# Redesigning a minibinder for a *Terrimonas ferruginea* protein

The target is a prolyl-tRNA synthetase associated domain-containing protein from *Terrimonas ferruginea*.

Target sequence: MFYISEIQHTAPPVFKTALQEKVYQTLKQADVAFERVDTDEAITMEDCVDIGHKLKTPIVKTLFLCNRQETNFYLVVTTADKPFKTKDFSSALNISRVSFASPALLQEILGVTVGAATVFGVMLDTTNKVRVVIDKDVLAEEWYGCSDGTTTGYMKVSRDWIMHDFLPRANHTPEFVQL

Starting binder sequence: MRRLTRREREEREIERLADRLKELLPEFRRRGGDEDIAEDAEEFIDAYEDGGNIELIDHMSDYIDDIEDFLRRR

Predicted starting complex, target first:
């Protein structure tokens, strides 16, 4: 059985990763309200559907892509309920072919393991290598459901704060596309 | 024997999907299938072989469906 905790409004007492700690520090410093849950390791789409039901907002799909030369990086946020094809993405942005970035690049640039990708990882992208690209379908929700940088912690925060405050202040003003 | 854990079930599924992609890809290419689809499929296989990315299951399933649809038409 896949465990999901009761909703909590305060940071975890112990952090599993440096990024997770930075996420909650950032929310505290910005005085931003959030809901969060602790979970068993989320490994399937159904796990994320269950988490979204608990938080009463869908968990977004967050994907890390790069070009063949590994010189251009994209953190893409889309809805979990539709297919994602790299060709559709590159066509929407009018860019060359992209592929999924390696686990090593994900860890190096965004400070997370596979399965834990989150926009909060851009706080670690201090040289601004990563373009954040938001599928317009994500904007249908008032709230933003996402990983806290782990596969065992998930949260709900204001979508407007993510898009219009956090990301710009992190020097990663998002691009919006229809996927 | 012991029943598979949740993680072991997903690992078997991604293995099955990777094997299916490997099986389909040569004929897909031979019949003039979209090379962008074929290259993505190879990258999924490579990512699986590098460490097994369970997150790829949905993507691999979608690509398999597209490839099978293409092959079915001919």
């Amino acid at each position: 059985m896949f465990y999901i905790s009761e909703i909590q409004h305060t940071a975890p007492p112990v952090f599993k990763t440096a990024l997770q700690e930075k996420v909650y520090q950032t929310l505290k410093q910005a005085d931003v309200a959030f809901e969060r849950v602790d979970t068993d390791e989320a490994i399937t789409m159904e796990d994320c559907v269950d988490i979204g039901h608990k938080l009463k907002t869908p968990i977004v799909k967050t994907l890390f892509l790069c070009n063949r030369q590994e010189t251009n990086f994209y953190l893409v946020v889309t809805t979990a309920d539709k297919p994602f094809k790299t060709k559709d993405f590159s066509s929407a942005l009018n860019i060359s072919r992209v592929s999924f970035a390696s686990p090593a690049l994900l860890q190096e640039i965004l400070g997370v393991t596979v399965g834990a990708a989150t926009v909060f990882g851009v706080m670690l992208d201090t040289t601004n290598k990563v373009r954040v690209v938001i599928d317009k379908d994500v904007l249908a929700e008032e709230w933003y459901g996402c990983s806290d940088g782990t596969t065992t912690g998930y949260m709900k925060v204001s979508r407007d704060w993510i898009m219009h405050d956090f990301l710009p202040r992190a020097n990663h003003t998002p691009e919006f596309v229809q996927l | 024997m012991r029943r598979l854990t949740r993680r072991e079930r997903e690992e078997r599924e991604i293995e099955r999907l990777a094997d299916r992609l490997k099986e389909l890809l040569p004929e897909f290419r031979r019949r003039g299938g979209d090379e962008d689809i074929a290259e993505d499929a190879e990258e999924f296989i490579d990512a699986y072989e590098d460490g097994g990315n369970i997150e790829l299951i949905d993507h691999m399933s979608d690509y398999i469906d597209d490839i099978e649809d293409f092959l079915r038409r001919r």

All structures and binding changes described here are computed predictions, not measurements.

## 1. Asn53→Ala and Glu55→Gln

This pair of replacements is predicted to impair binding. Both original loop residues rest against target Val114, and Glu55 hydrogen-bonds to the backbone of target Gly115. The candidate cannot be placed reliably, so its contacts are unknown, and the starting design stays.

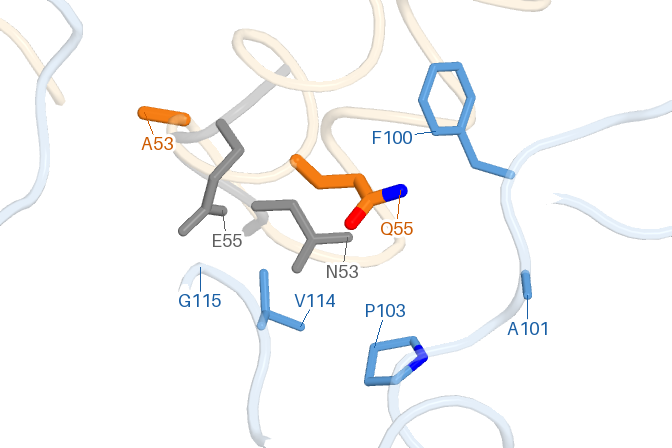
Asn53→Ala and Glu55→Gln overlaid on the earlier pose near target Val114 and Gly115, with old side chains gray, new ones orange and target residues blue. Only one of the repeated predictions is pictured each time, with dashes for its possible hydrogen bonds; the description keeps to bonds found in a majority of the models.

## 2. Glu39→Leu

Glu39→Leu is predicted to impair binding. Glu39, in the second helix, forms a salt bridge with target Arg97, which leucine cannot do. That loss may matter here, but the candidate's pose is too uncertain to tell.

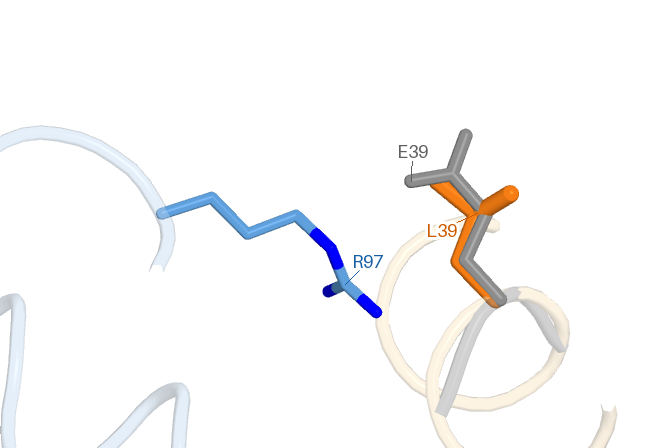
Glu39→Leu overlaid on the earlier pose beside target Arg97.

## 3. Arg7→Tyr

Tyrosine at position 7, in the first helix, is predicted to impair binding. It removes the positive charge that pairs with target Glu41, a plausible cause, although no dependable pose emerges.

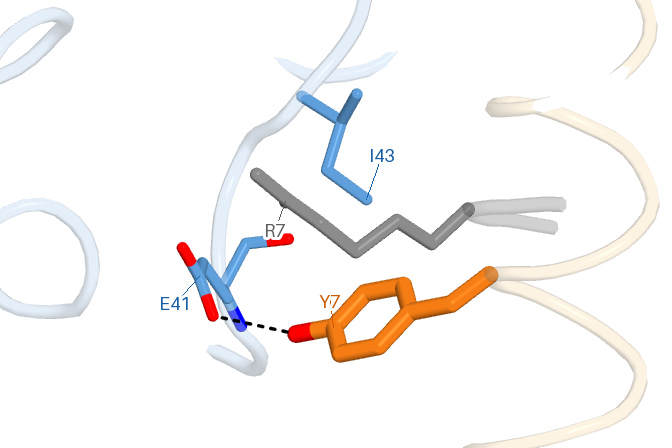
Arg7→Tyr with target Glu41 and Ile43.

## 4. Tyr63→Trp

Enlarging this third-helix side chain is predicted to impair binding. Tyr63 lies against target Lys85. Tryptophan may be too bulky there, but its placement is unresolved.

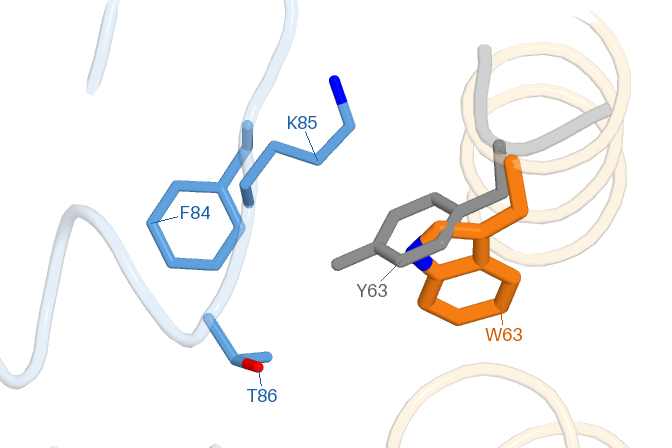
Tyr63→Trp overlaid on the earlier pose near target Phe84, Lys85 and Thr86.

## 5. Glu39→Lys, Glu43→Leu and Tyr63→Ile

Together these leave predicted binding about unchanged. Both glutamates' salt bridges to target Arg97 disappear, Lys39 and Ile63 find no lasting partner, and Leu43 only grazes target Ser102. The binder docks differently, so this says little about the original contacts. The starting design remains the best design so far.

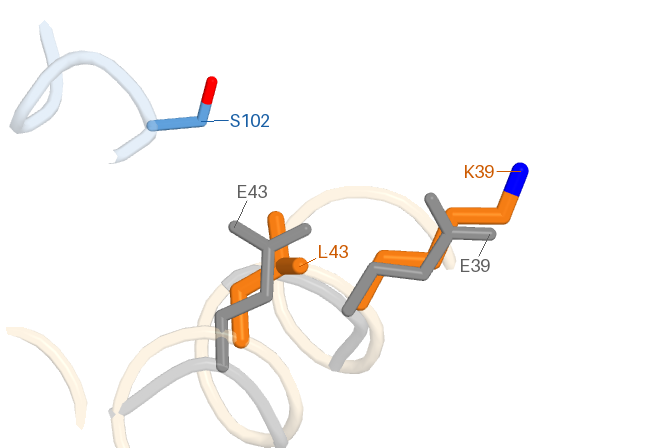
Glu43→Leu and Glu39→Lys near target Ser102, with the old binder overlaid on the new pose.

## 6. Asp19→Arg, Glu43→Met and Glu55→His

This candidate is predicted to improve binding greatly and becomes the best design so far. Position 43, in the second helix, trades a salt bridge with target Arg97 for packing against target Phe100, a natural partner for flexible, nonpolar methionine. His55 touches target Ile43, Val114 and Gly115 and hydrogen-bonds to target Glu41. Position 19 makes no stable contact before or after.

The pose also shifts, bringing binder Glu10 near the like charge of target Asp47. No single replacement can take the credit.

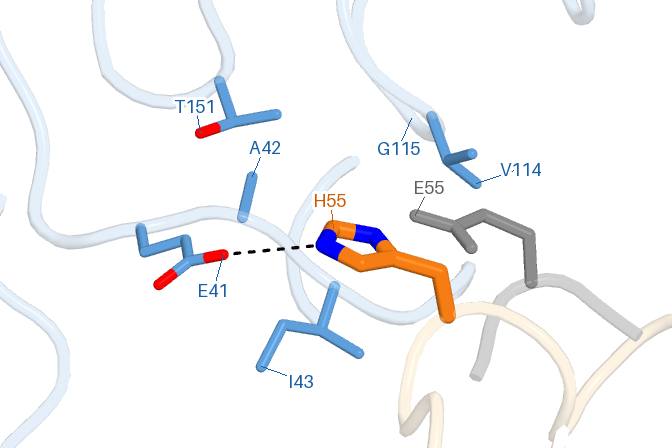
Glu55→His among target Glu41, Ile43, Val114 and Gly115.

## 7. Glu10→Ala and Gly51→Met

The pair is predicted to improve binding, and both replacements are carried forward. Glu10 sits against target Thr44 and close to target Asp47, whereas Ala10 packs on target Ile43. Met51 reaches target Pro103, which glycine does not. Relief of charge repulsion and added nonpolar contact could each contribute. Binder Asn53 also regains a contact with target Val114 that was lost in candidate 6.

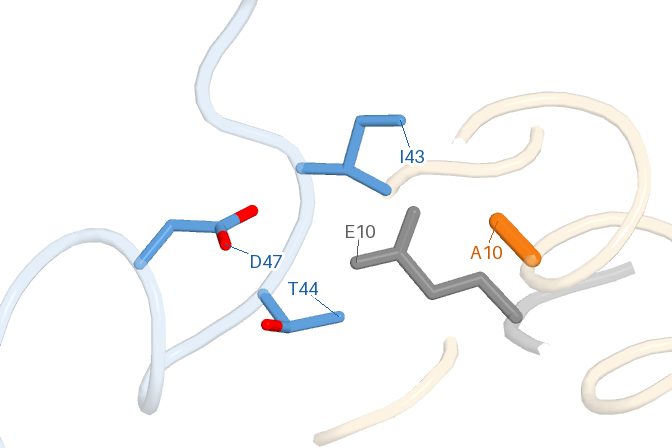
Glu10→Ala with target Ile43, Thr44 and Asp47.

## 8. Arg6→Asp and Ala10→Val

These first-helix replacements are predicted to impair binding severely. Arg6 packs against target Phe2, hydrogen-bonds to the backbone of target Glu41 and pairs with target Asp47. Asp6 merely brushes target Met1, while Val10 keeps the contact with target Ile43. Reversing a charge beside an acidic patch is the likelier cause, though it is not isolated.

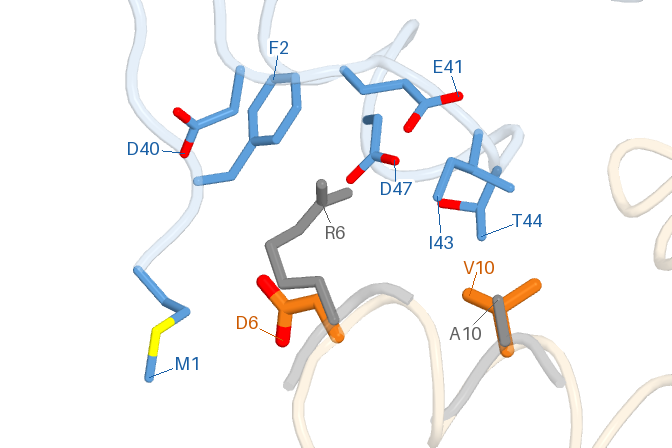
Arg6→Asp and Ala10→Val near target Met1, Phe2, Glu41, Ile43 and Asp47.

## 9. Met43→Leu, His55→Met and Asp58→Val

The three together are predicted to impair binding sharply. Leu43 loses target Phe100. Met55 still touches target Ile43 and Gly115 but gives up histidine's contacts with target Glu41 and Val114. Val58 loses aspartate's packing and backbone hydrogen bond with target Met45. With a shifted pose as well, the cost cannot be apportioned.

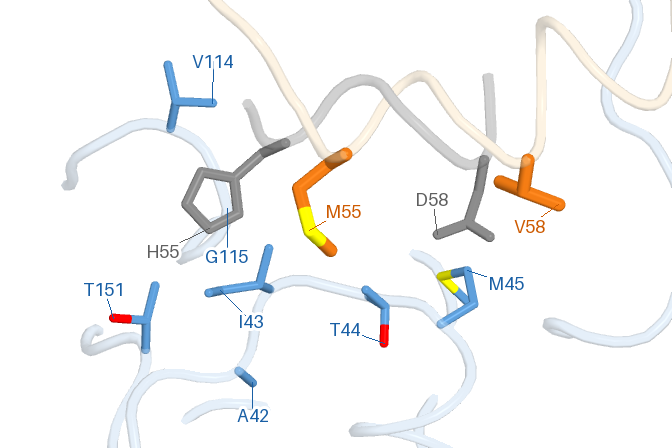
His55→Met and Asp58→Val near target Ile43, Met45, Val114 and Gly115.

## 10. Asp66→Glu

Lengthening this third-helix acid makes little difference to predicted binding, and it is not kept. Asp66 touches target Lys85, and Glu66 adds a salt bridge to it. An exposed ion pair may gain little because water competes for both charges.

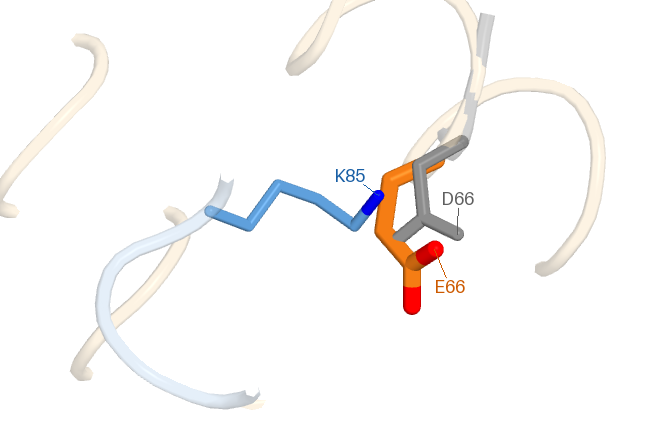
Asp66→Glu beside target Lys85.

## 11. Arg6→Val, Arg7→Lys and Asp66→Tyr

This combination is predicted to impair binding. Val6 keeps target Phe2 but loses arginine's polar links to target Glu41 and Asp47. Lys7, though still positive, drops the salt bridge to target Glu41 and scarcely reaches target Ile43. Tyr66 rests on target Lys85, as aspartate does. The losses suggest that arginine's reach and multiple hydrogen-bond donors suit this patch.

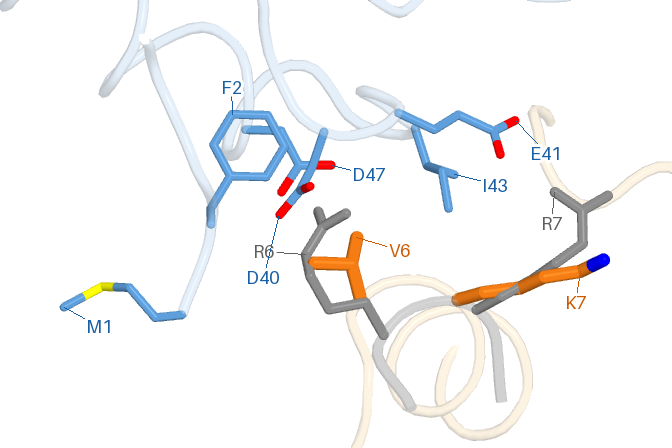
Arg6→Val and Arg7→Lys near target Phe2, Glu41, Ile43 and Asp47.

## 12. Tyr63→Glu

On its own, Tyr63→Glu is predicted to improve binding, giving a new best design so far. Tyrosine packs on target Lys85 and hydrogen-bonds to target Thr86, while glutamate instead forms a salt bridge with that lysine. Charge complementarity at this spot probably helps. Other contacts rearrange too: binder Glu39 gains packing and a backbone hydrogen bond with target Arg97, and binder Asp34 lets go of target Lys87.

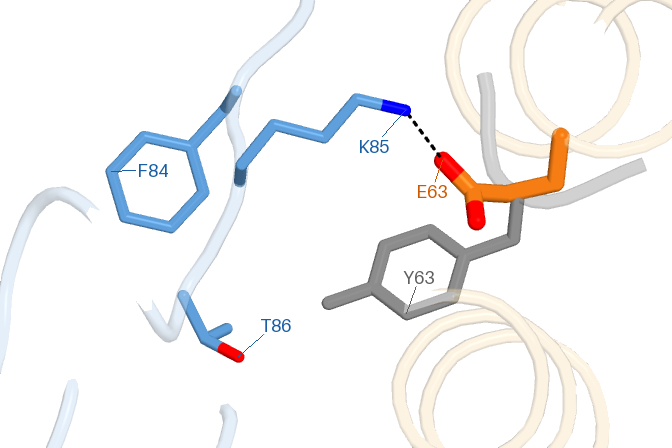
Tyr63→Glu with target Phe84, Lys85 and Thr86.

## 13. Arg7→Leu and Asp50→Arg

These two are predicted to impair binding. Leu7 preserves the packing on target Ile43 but cannot pair with target Glu41. Position 50 has no persistent contact in either form, so the missing salt bridge is the more likely explanation.

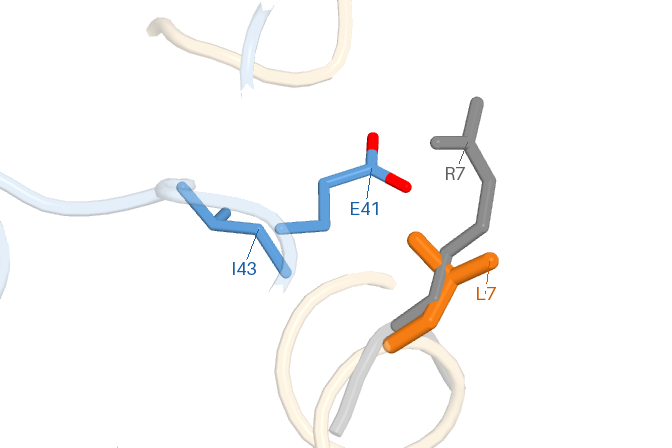
Arg7→Leu with target Glu41 and Ile43.

## 14. Asp50→Arg, Asp66→Glu and Arg74→Asn

Predicted binding stays about level, and none of these is kept. Positions 50 and 74 make no regular contact before or after, and either acid at 66 now pairs with target Lys85. The tolerance of Arg50 here points further toward Arg7→Leu as the trouble in candidate 13.

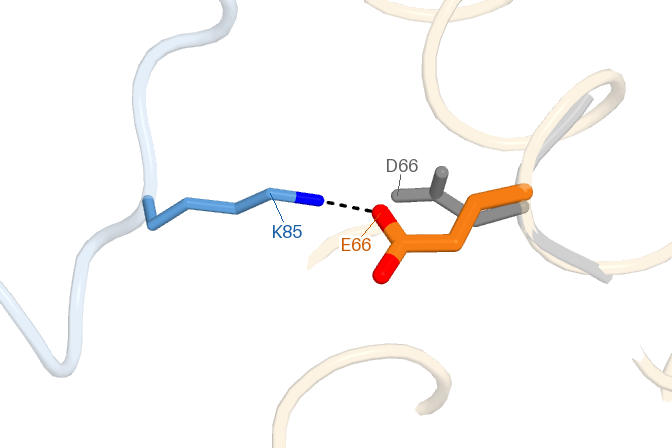
Asp66→Glu next to target Lys85.

## 15. Glu39→Leu and Asp66→Glu

This candidate is predicted to bind about as well as the best design so far, which stays. Leu39 still packs on target Arg97, without the salt bridge or backbone hydrogen bond, and Glu66 keeps target Lys85. Glu39→Leu was unfavorable in candidate 2, so its cost seems to depend on the surrounding design.

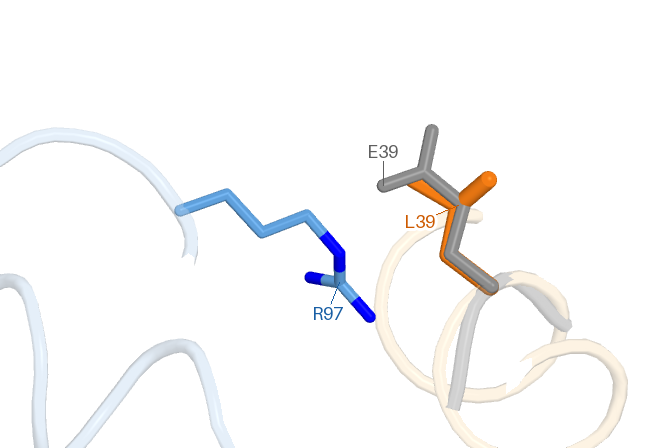
Glu39→Leu beside target Arg97.

## 16. Asn53→Ala

Shortening this loop residue is predicted to impair binding heavily. Asn53 packs against target Val114, which alanine hardly reaches. Binder His55 also loses a hydrogen bond to the backbone of target Ile43, and binder Glu39 loses one to target Arg97. Those two losses were tolerated in candidate 15, so the contacts only partly explain the drop. Asparagine may also support the loop's shape.

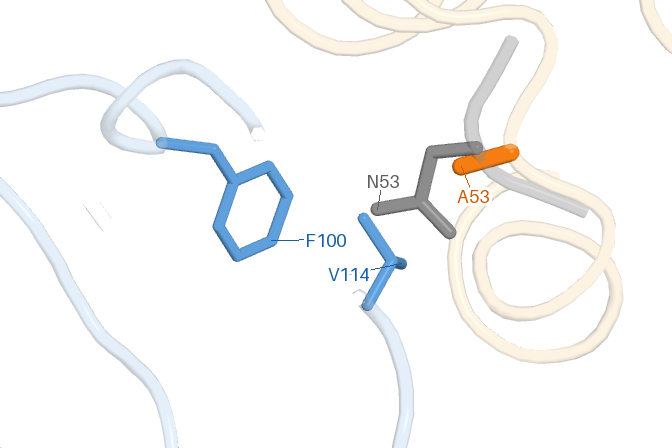
Asn53→Ala with target Phe100 and Val114.

## 17. Ile54→Tyr and Glu63→Gln

The pair is predicted to impair binding substantially. Tyr54 keeps isoleucine's contact with target Ile43 and adds packing and a hydrogen bond with target Glu41. Neutral Gln63 loses the salt bridge to target Lys85. Either the lost charge or a bulky ring in the loop could be responsible.

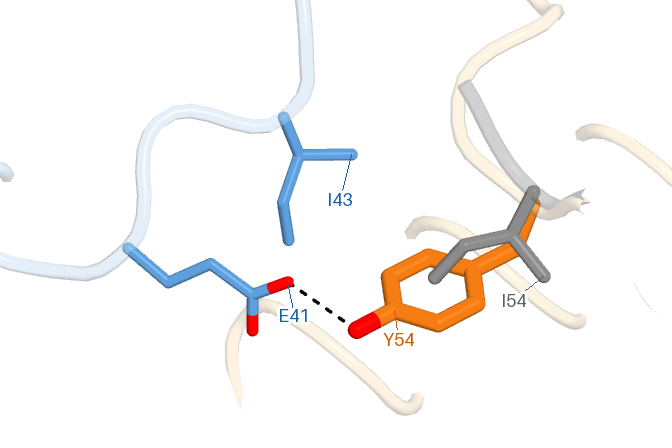
Ile54→Tyr with target Glu41 and Ile43.

## 18. Met43→Tyr

This single replacement is predicted to impair binding by a wide margin. Met43 fits against target Thr86, Ser99 and Phe100. Tyrosine keeps only the packing on Phe100, while hydrogen-bonding to the backbone of target Phe100 and Ala101. Binder Asp40 loses its bond to the backbone of target Thr86, and binder Met51 leaves target Ser102. The rigid ring probably disturbs the fit by more than its new bonds repay.

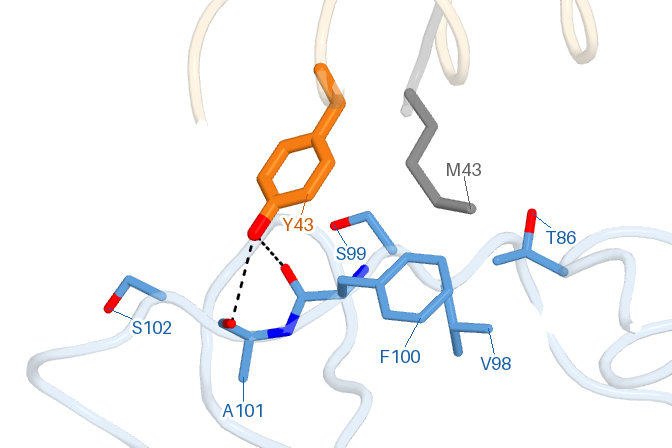
Met43→Tyr among target Thr86, Ser99, Phe100 and Ala101.

## The final design

Candidate 12 is the best overall, carrying Glu10→Ala, Asp19→Arg, Glu43→Met, Gly51→Met, Glu55→His and Tyr63→Glu. It is predicted to bind far better than the starting design, with a confidently modelled interface.

Final binder sequence: MRRLTRRERAEREIERLARRLKELLPEFRRRGGDEDIAEDAEMFIDAYEDMGNIHLIDHMSDEIDDIEDFLRRR

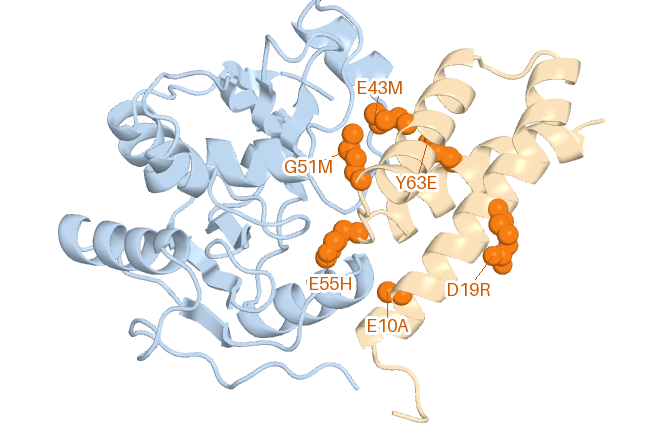
The final complex, with the target pale blue, the binder pale orange and side chains that differ from the start as orange spheres.

## What this target wants from a binder

The predictions favor nonpolar packing flanked by matched charges. Around target Phe100, binder Met43 works alongside Phe44, Ala47 and Leu56, while Met51 covers target Ser102 and Pro103. In the binder's loop, Asn53, Ile54 and His55 fit against target Val114, Ile43 and Gly115, and nearby Asp58 bonds to the backbone of target Met45.

Facing target Glu41 and Asp47, the predictions favor arginines at binder positions 6 and 7 and a small, neutral residue at 10. Facing target Lys85 and Arg97, they favor acids: Glu63 has the clearest support, Asp40 pairs with Arg97, either acid serves at 66, and Glu39 appears dispensable in the final design.

They disfavor removing the arginines at binder positions 6 and 7, trimming Asn53, or placing a large aromatic ring at 43 or 63. Extra hydrogen bonds or salt bridges do not by themselves guarantee better predicted binding.